Side-chain swaps in a nanobody against a Chryseobacterium barstar domain protein

A surface that mixes aromatic and aliphatic side chains with carboxylates poses an awkward problem: a binder has to cover the greasy parts without stranding charges away from water. The largely helical site on this barstar (barnase inhibitor) domain-containing protein from Chryseobacterium was such a surface. All structures and binding outcomes here were predictions, untested by experiment.

Target sequence: MTPIKENQFIFSDDGNTKIFLREKYFEFVCLLITDFFKKEIIKNDFYTYFVNLLNDLEDDYGVFFIEHQLPIHWALCIIQNKHTVDTHSSNDESRLIEIWSEFKKQNGLKSFIIG

Starting nanobody: EVQLVESGGGLVQPGGSLRLSCAASGFTIQFHPMSWVRQAPGKGLEWIGTILWDDMTKYNPSLKSLVTISRDNSKNTLYLQMNSLRAEDTATYYCAADHKLDLLRGGLPGNYWGQGTTVTVSS

Modelled complex:
Amino acid sequence: MTPIKENQFIFSDDGNTKIFLREKYFEFVCLLITDFFKKEIIKNDFYTYFVNLLNDLEDDYGVFFIEHQLPIHWALCIIQNKHTVDTHSSNDESRLIEIWSEFKKQNGLKSFIIG
Amino acid sequence: EVQLVESGGGLVQPGGSLRLSCAASGFTIQFHPMSWVRQAPGKGLEWIGTILWDDMTKYNPSLKSLVTISRDNSKNTLYLQMNSLRAEDTATYYCAADHKLDLLRGGLPGNYWGQGTTVTVSS
């Protein structure tokens, strides 16, 4: 069972109604931990913080705050149980592209934002 | 080896339109926040907007009606479309990558910047 209350967070961005698929976003962050980083998911303090961040969204600024960081940043924060991590280190971009492409295909997604 | 090269600047009359390009090399722009920032002569830096890895965009509220940010991942190129240009839009325009935007704190972050392209709006 996912800790995310509702997949669809409906918000207004400059007068346009949009949807952030926050449960799917969380699933993708978790997939990066297990499949990209090859780590177990530990429900540490940052994990709890991130779950609350997603569940307690109120507006488009909250969505932007989450989305201006890459999902891999959130994954590293959970792995390291830290609020700040260096995401500029070398990444295997071909593996990341493959994981993202497969996730999109399996879930019928183009983006985590609809609208 | 990371490079960002802006182009498309020049002279344009008030009311005109212009599209700026930012060609990126050394990294894949899809997976990084990409921003446009400008600096008018004698002024500070002004954030224009940011496009995120899954196409969410945010704009400076004072500029949002004049600009559109887009990207073509197949060309590894970021774009800024500007319409209804005014003399006050005269500035050097920069693109930036690996940008961490903190709207609550008002910072202008970015790890890599281009050299800029100059837009002059004049009669």
């Amino acid at each position: 069972m996912t800790p995310i209350k509702e997949n669809q967070f409906i918000f207004s961005d400059d007068g346009n109604t949009k949807i952030f698929l926050r449960e799917k976003y969380f699933e993708f962050v978790c997939l990066l931990i297990t499949d990209f980083f090859k780590k177990e998911i530990i429900k540490n303090d940052f994990y709890t913080y991130f779950v609350n961040l997603l569940n307690d969204l109120e507006d488009d600024y909250g969505v932007f705050f989450i989305e201006h960081q890459l999902p891999i940043h959130w994954a590293l924060c959970i792995i390291q149980n830290k609020h700040t991590v260096d995401t500029h280190s070398s990444n295997d971009e071909s593996r990341l592209i493959e994981i993202w492409s497969e996730f999109k295909k399996q879930n019928g997604l183009k983006s985590f934002i609809i609208g | 080896e990371v490079q960002l090269v802006e182009s498309g600047g020049g002279l344009v009359q008030p009311g005109g339109s212009l599209r700026l390009s930012c060609a990126a090399s050394g990294f894949t722009i899809q997976f990084h926040p990409m921003s446009w920032v400008r600096q008018a002569p004698g002024k500070g830096l002004e954030w224009i907007g940011t496009i995120l890895w899954d196409d969410m965009t945010k704009y400076n509220p004072s500029l949002k009606s004049l600009v559109t940010i887009s990207r073509d991942n197949s060309k590894n190129t970021l774009y800024l479309q500007m319409n209804s240009l005014r003399a006050e839009d005269t500035a050097t325009y920069y693109c930036a990558a690996d940008h961490k935007l903190d709207l609550l704190r008002g910072g202008l972050p970015g790890n890599y910047w281009g050299q800029g392209t100059t837009v002059t709006v004049s009669s």

Numbering runs sequentially along each chain, not by an antibody scheme. Each mutant was built from and compared with the reference, meaning the best design so far. The starting nanobody could not be placed reliably on the target, so its contacts were unknown.

Asp54→Gly removed a carboxylate from the nanobody's CDR2. Predicted affinity went down. The pose remained uncertain, so the loss could not be traced to a contact.

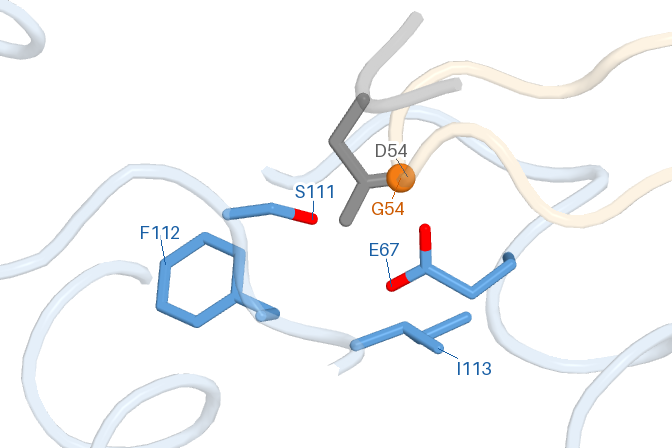
Asp54→Gly, with the old side chain gray, the new residue orange, and target Glu67, Ser111, Phe112 and Ile113 blue. Each close-up shows one of several predicted models, with close polar atoms joined by dashes; the discussion ignores those that don't recur across predictions.

Asp54→Lys/Lys100→Ile reversed that charge and made a CDR3 position hydrophobic. Modelled binding was impaired. With no dependable pose, neither swap could be singled out.

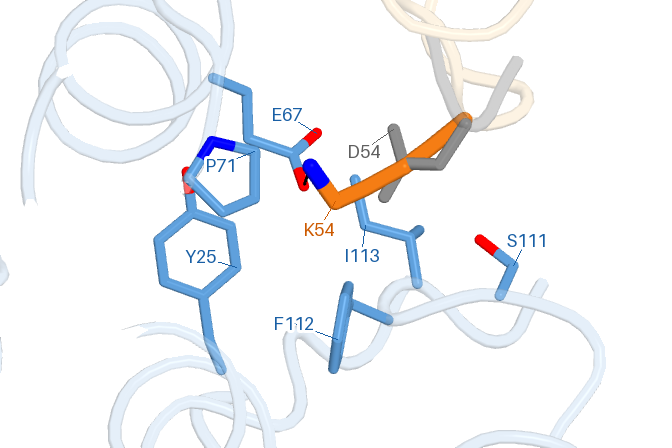
Asp54→Lys with target Glu67, Ser111 and Phe112.

Lys58→Leu traded a CDR2 amine for a branched hydrocarbon. Once it was introduced, the nanobody was predicted to bind neither more tightly nor more weakly. Its placement stayed unresolved.

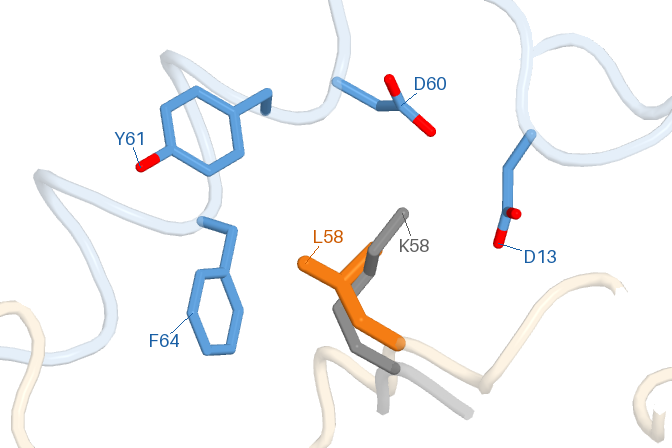
Lys58→Leu with target Asp13, Asp60 and Phe64.

As for Pro33→His, which put an imidazole into CDR1, the mutant was expected to bind about as well as before. Again there were no trustworthy contacts to interpret.

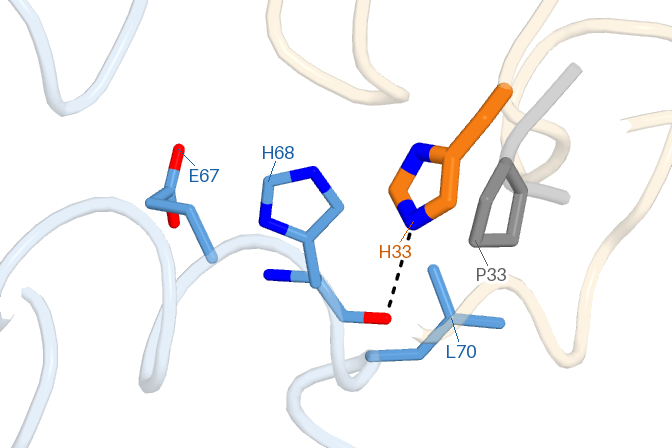
Pro33→His with target Glu67, His68 and Leu70.

Asn111→Asp added a negative charge to CDR3. Computed affinity stayed flat. The aspartate made no consistent contact with the target, which may be why it mattered little.

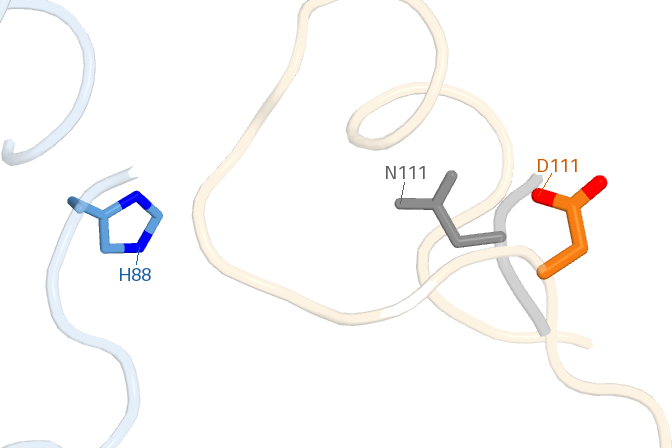
Asn111→Asp with target His88.

Lys100→Gly stripped a long, charged side chain from CDR3. Predicted binding was preserved. The pose was still undefined, but the lysine appeared dispensable in this background.

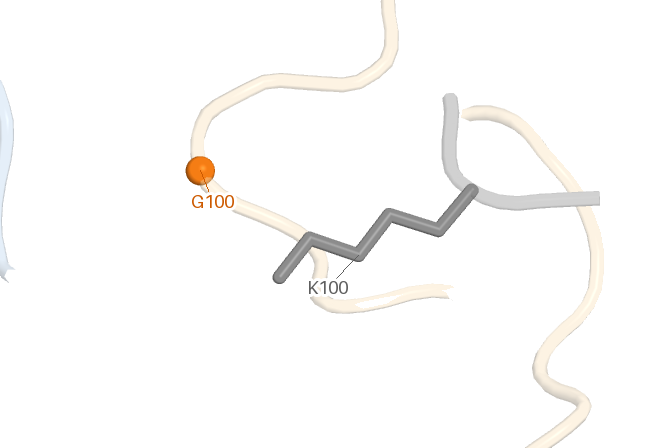
Lys100→Gly, with the old binder laid onto the new pose and no target residue near enough to draw.

Leu103→Ser put a small hydroxyl side chain in place of a CDR3 leucine. The nanobody became a tighter binder in the prediction, and this mutant became the reference. An interface could now be read, although the serine had no steady partner in it. Perhaps the leucine's bulk had hindered the loop from settling, but the contacts did not explain the gain.

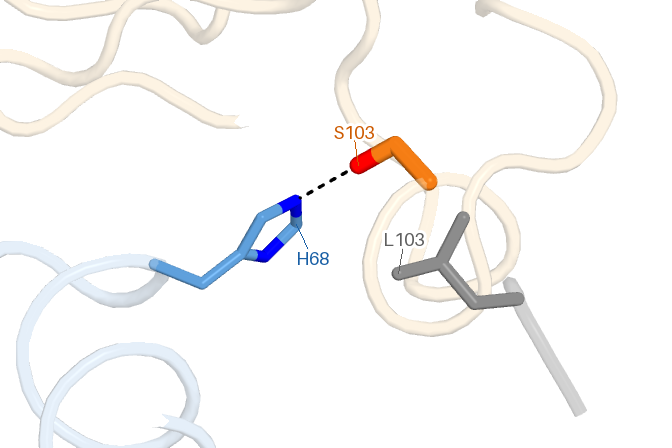
Leu103→Ser with target His68, the old binder laid onto the new pose.

Leu104→Tyr changed the neighbouring residue, which lay against target Phe65 and His68. The mutant ended up with about the same predicted binding. The tyrosine only grazed target Phe64, and the nanobody's Pro33 lost its contact with target His68, so this packing seemed to have some slack. Leucine stayed.

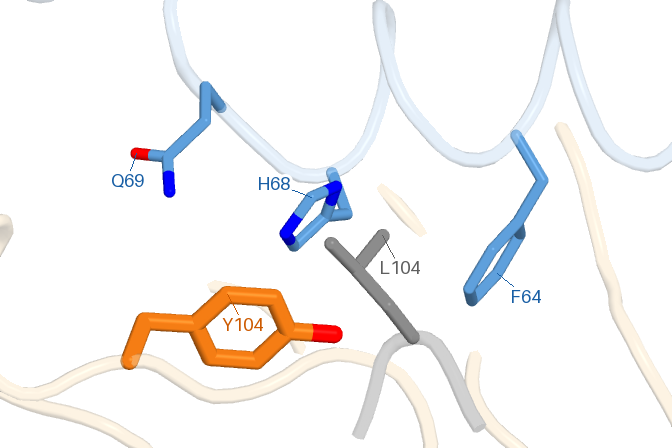
Leu104→Tyr with target Phe64, His68 and Gln69, the old binder laid onto the new pose.

Leu52→Gly/Asp54→Ser trimmed CDR2. The leucine had rested on target Phe64, Glu67 and His68. The aspartate had hydrogen-bonded to target Ser111 and the Phe112 backbone, while sitting close to the like charge of Glu67. Predicted affinity was level, and the reference stood. Glycine gave up most of the packing, but serine hydrogen-bonded to Glu67, and the nanobody's Thr28, Phe31 and Thr50 gained contacts. These gains and the relief of repulsion may have offset the losses.

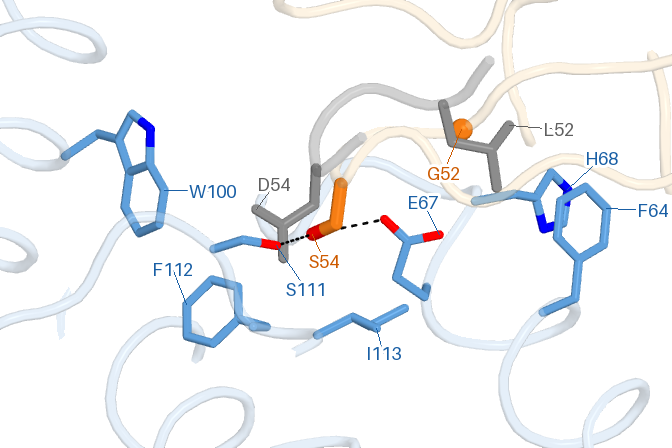
Leu52→Gly/Asp54→Ser with target Phe64, Glu67, His68 and Ser111.

Phe31→His altered a CDR1 ring nestled against target Leu70, Glu93, Leu96 and Ile97. Modelled binding was impaired, and the pose became unreliable. A polar imidazole probably suited this mostly aliphatic patch poorly.

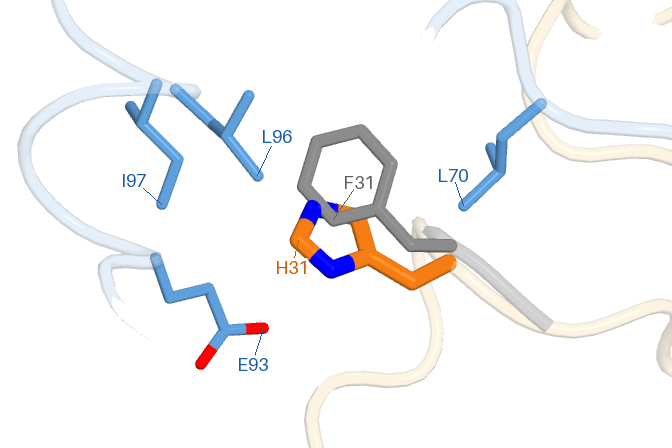
Phe31→His with target Leu70, Glu93, Leu96 and Ile97.

Leu52→Gln/Ser103→Arg replaced the leucine lying on target Phe64, Glu67 and His68, along with the partnerless CDR3 serine. With both in place, the nanobody was predicted to be a weaker binder and lost its defined pose. Renewed bulk at position 103 was a plausible cause, but so was a polar amide at position 52.

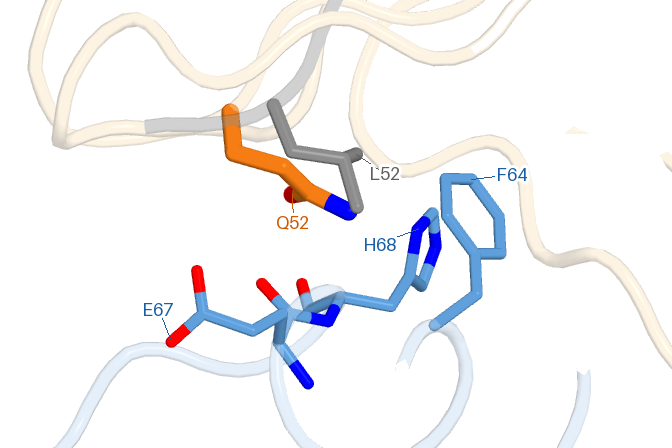
Leu52→Gln with target Phe64, Glu67 and His68.

As for Pro33→Leu, at a CDR1 residue touching target His68, expected binding ended up much as before. Leucine leaned on the same histidine and apparently added nothing, so proline was kept.

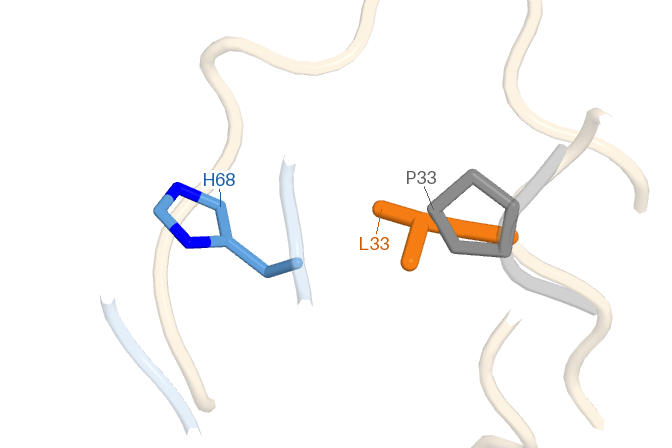
Pro33→Leu with target His68.

Phe31→Leu put an aliphatic side chain where the ring met target Leu70, Glu93, Leu96 and Ile97. Computed affinity went up, and the swap was carried forward. Leucine gave up Leu70 but held the rest, while the nanobody's framework Lys64 reached target Asp14. Taken with the histidine result, this suggested that the patch favored a hydrophobic group and accommodated a branched one more easily than a ring.

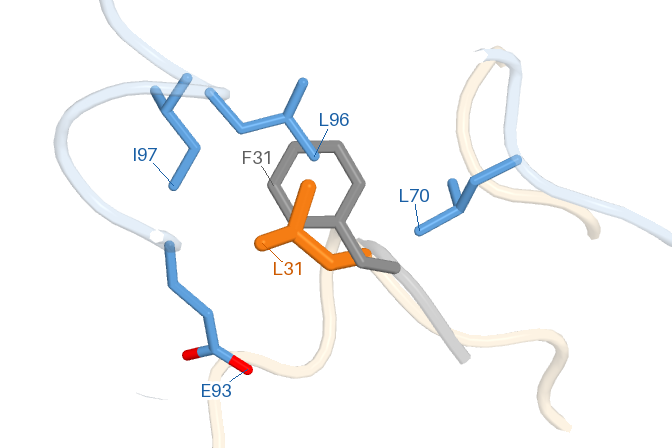
Phe31→Leu with target Leu70, Glu93, Leu96 and Ile97.

Phe27→Tyr/Asp54→Asn changed a CDR1 ring that only brushed target Glu93, and neutralized the aspartate bonded to target Ser111 and Phe112. Predicted binding was severely impaired. The tyrosine found no stable contact, and the asparagine hydrogen-bonded to target Glu67 while abandoning the Ser111 loop. Losing those loop bonds may have cost more than removing the repulsion gained, although the tyrosine could also have contributed.

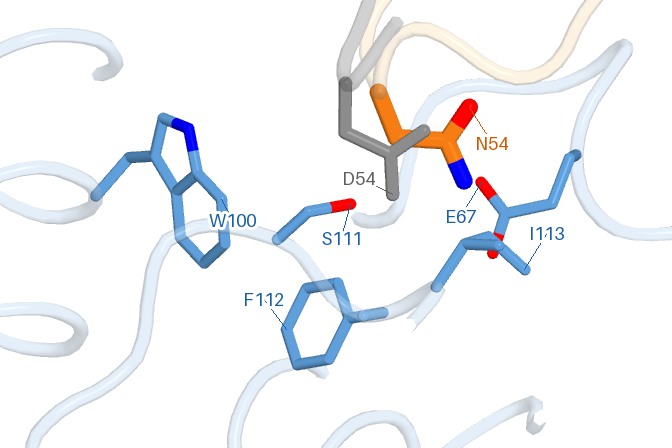
Asp54→Asn with target Glu67, Ser111 and Phe112.

His32→Tyr/Met56→Tyr replaced a CDR1 histidine hydrogen-bonded to target Glu93 and a CDR2 methionine lying on target Val63, Phe64 and Glu67. The nanobody became a tighter binder in the model, giving a new reference. Tyr32 kept the bond to Glu93. Tyr56 spread across target Phe11, Phe64, Glu67 and Ile113 and hydrogen-bonded to Asp13, as suits a ring with a polar tip. The nanobody's Trp53 and Asp54 also gained packing against target Phe28 and Trp100, respectively. The contacts pointed toward position 56, but neither swap was tested alone.

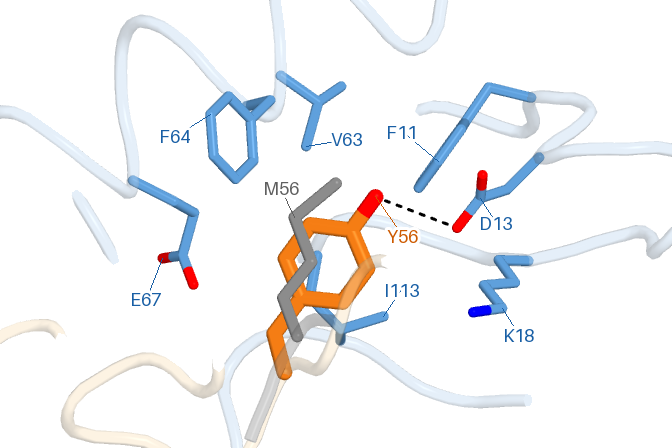
Met56→Tyr with target Phe11, Asp13, Phe64, Glu67 and Ile113.

Asp54→Ser/Tyr56→Arg replaced both the carboxylate at the target's Ser111 loop and the ring on target Phe11 and Phe64. The mutant ended up binding far worse in the prediction, with no reliable pose. Serine at position 54 had been tolerated in another background, so I suspected the arginine, or the loss of both sets of contacts together.

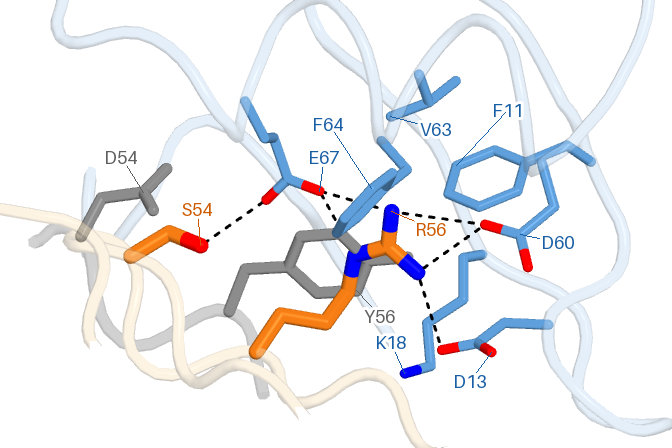
Asp54→Ser/Tyr56→Arg with target Phe11, Asp13, Lys18, Phe64 and Glu67.

Asp54→Asn/Leu101→Gln put amides in place of the same loop-binding aspartate and a CDR3 leucine touching target Leu70 and Thr87. Predicted affinity fell. Asparagine bonded to target Glu67 and kept a backbone bond to Ser111, but lost the other loop bonds. Glutamine only skimmed target His68 and Gln69, and the nanobody's Trp53 left target Phe28. Either swap could have been responsible.

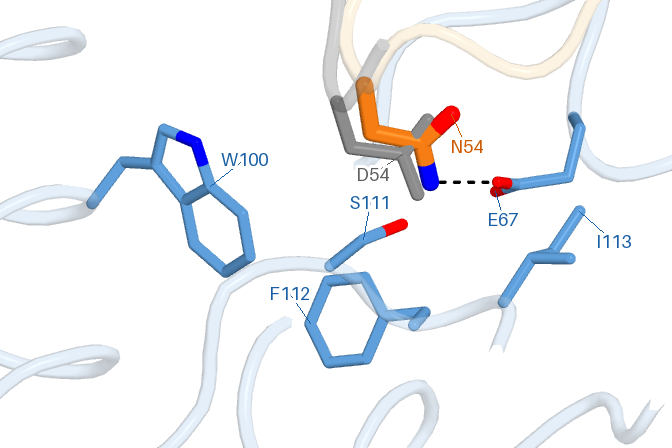
Asp54→Asn with target Glu67, Trp100, Ser111 and Phe112.

Thr28→Lys/Tyr56→Ser lengthened a CDR1 residue hydrogen-bonded to target Glu93 and removed the ring from target Phe11 and Phe64. Modelled binding was preserved, leaving the reference unchanged. Lysine made a backbone hydrogen bond with Glu93 and lay against it and target Ile97, while serine bonded to target Glu67 and touched Ile113. The nanobody's Gln30 and Tyr32 also gained packing, so closer CDR1 contact may have compensated for the missing ring.

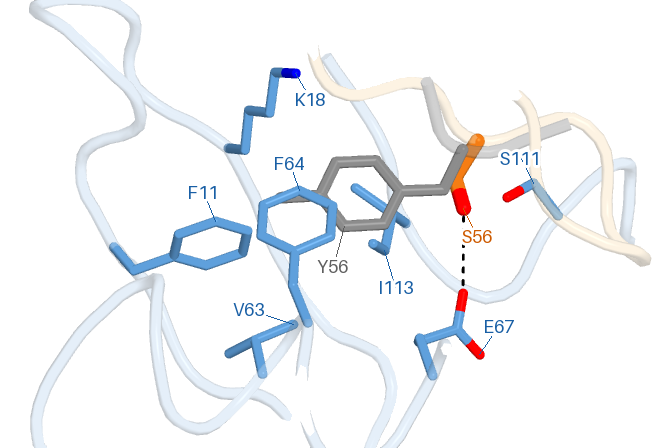
Tyr56→Ser with target Phe11, Phe64, Glu67 and Ile113.

Thr28→Val/His99→Leu made hydrophobic both the threonine bonded to target Glu93 and a CDR3 histidine with no regular partner. Once these were introduced, the nanobody was predicted to bind more tightly and became the reference. Valine, like lysine before it, made a backbone bond with Glu93 and packed against it and target Ile97, whereas leucine scarcely reached target Thr87. The nanobody's Thr50 now met target Phe64, and its Asp98 hydrogen-bonded to target His68. Added nonpolar contact at position 28 was a plausible contributor, though an adjustment of CDR3 could equally have helped.

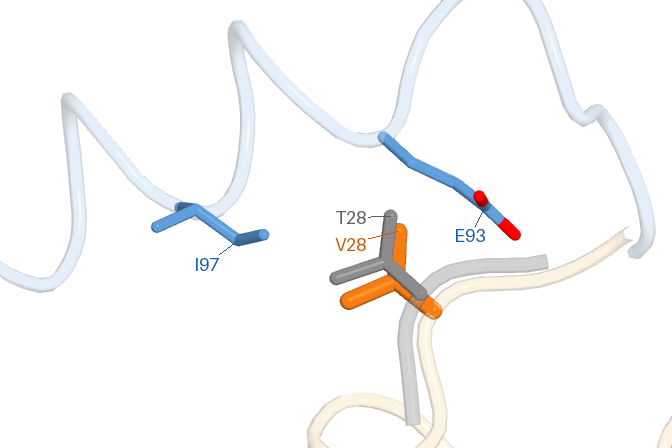
Thr28→Val with target Glu93 and Ile97.

The best design therefore carried Thr28→Val/Phe31→Leu/His32→Tyr/Met56→Tyr/His99→Leu/Leu103→Ser. It ranked far above the start in predicted binding and had a confidently modelled interface.

Final sequence: EVQLVESGGGLVQPGGSLRLSCAASGFVIQLYPMSWVRQAPGKGLEWIGTILWDDYTKYNPSLKSLVTISRDNSKNTLYLQMNSLRAEDTATYYCAADLKLDSLRGGLPGNYWGQGTTVTVSS

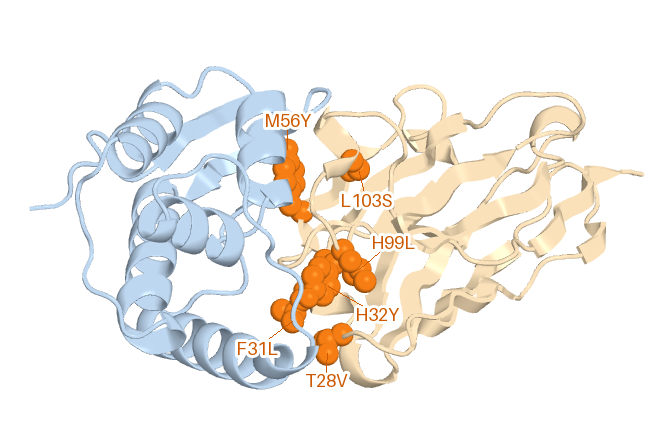
The final complex, with the target pale blue, the nanobody pale orange, and side chains that differ from the start as orange spheres.

Overall, the predictions favored hydrophobic packing interspersed with well-placed polar groups. In CDR1, that meant leucine at position 31 against target Leu96 and Ile97, a side chain able to reach Ile97 at position 28, and a hydrogen-bond donor for target Glu93 at position 32. In CDR2, they favored aspartate at position 54 for the target's Ser111 loop, despite nearby Glu67, and tyrosine at position 56, although serine was tolerated at each alongside another swap. The nanobody's Trp53, never varied, lay against target Phe28, Leu70, Pro71, Trp100 and Phe112. Its Lys58 formed salt bridges with target Asp13 and Asp60, and its Lys64 with Asp14, though neither lysine was shown to be essential.

In CDR3, the predictions favored a small serine at position 103, which in the final model hydrogen-bonded to target His68, with the nanobody's Leu101 and Leu104 packing on either side. They argued against histidine at position 31, bulk at position 103, and giving up Asp54 without compensating contacts.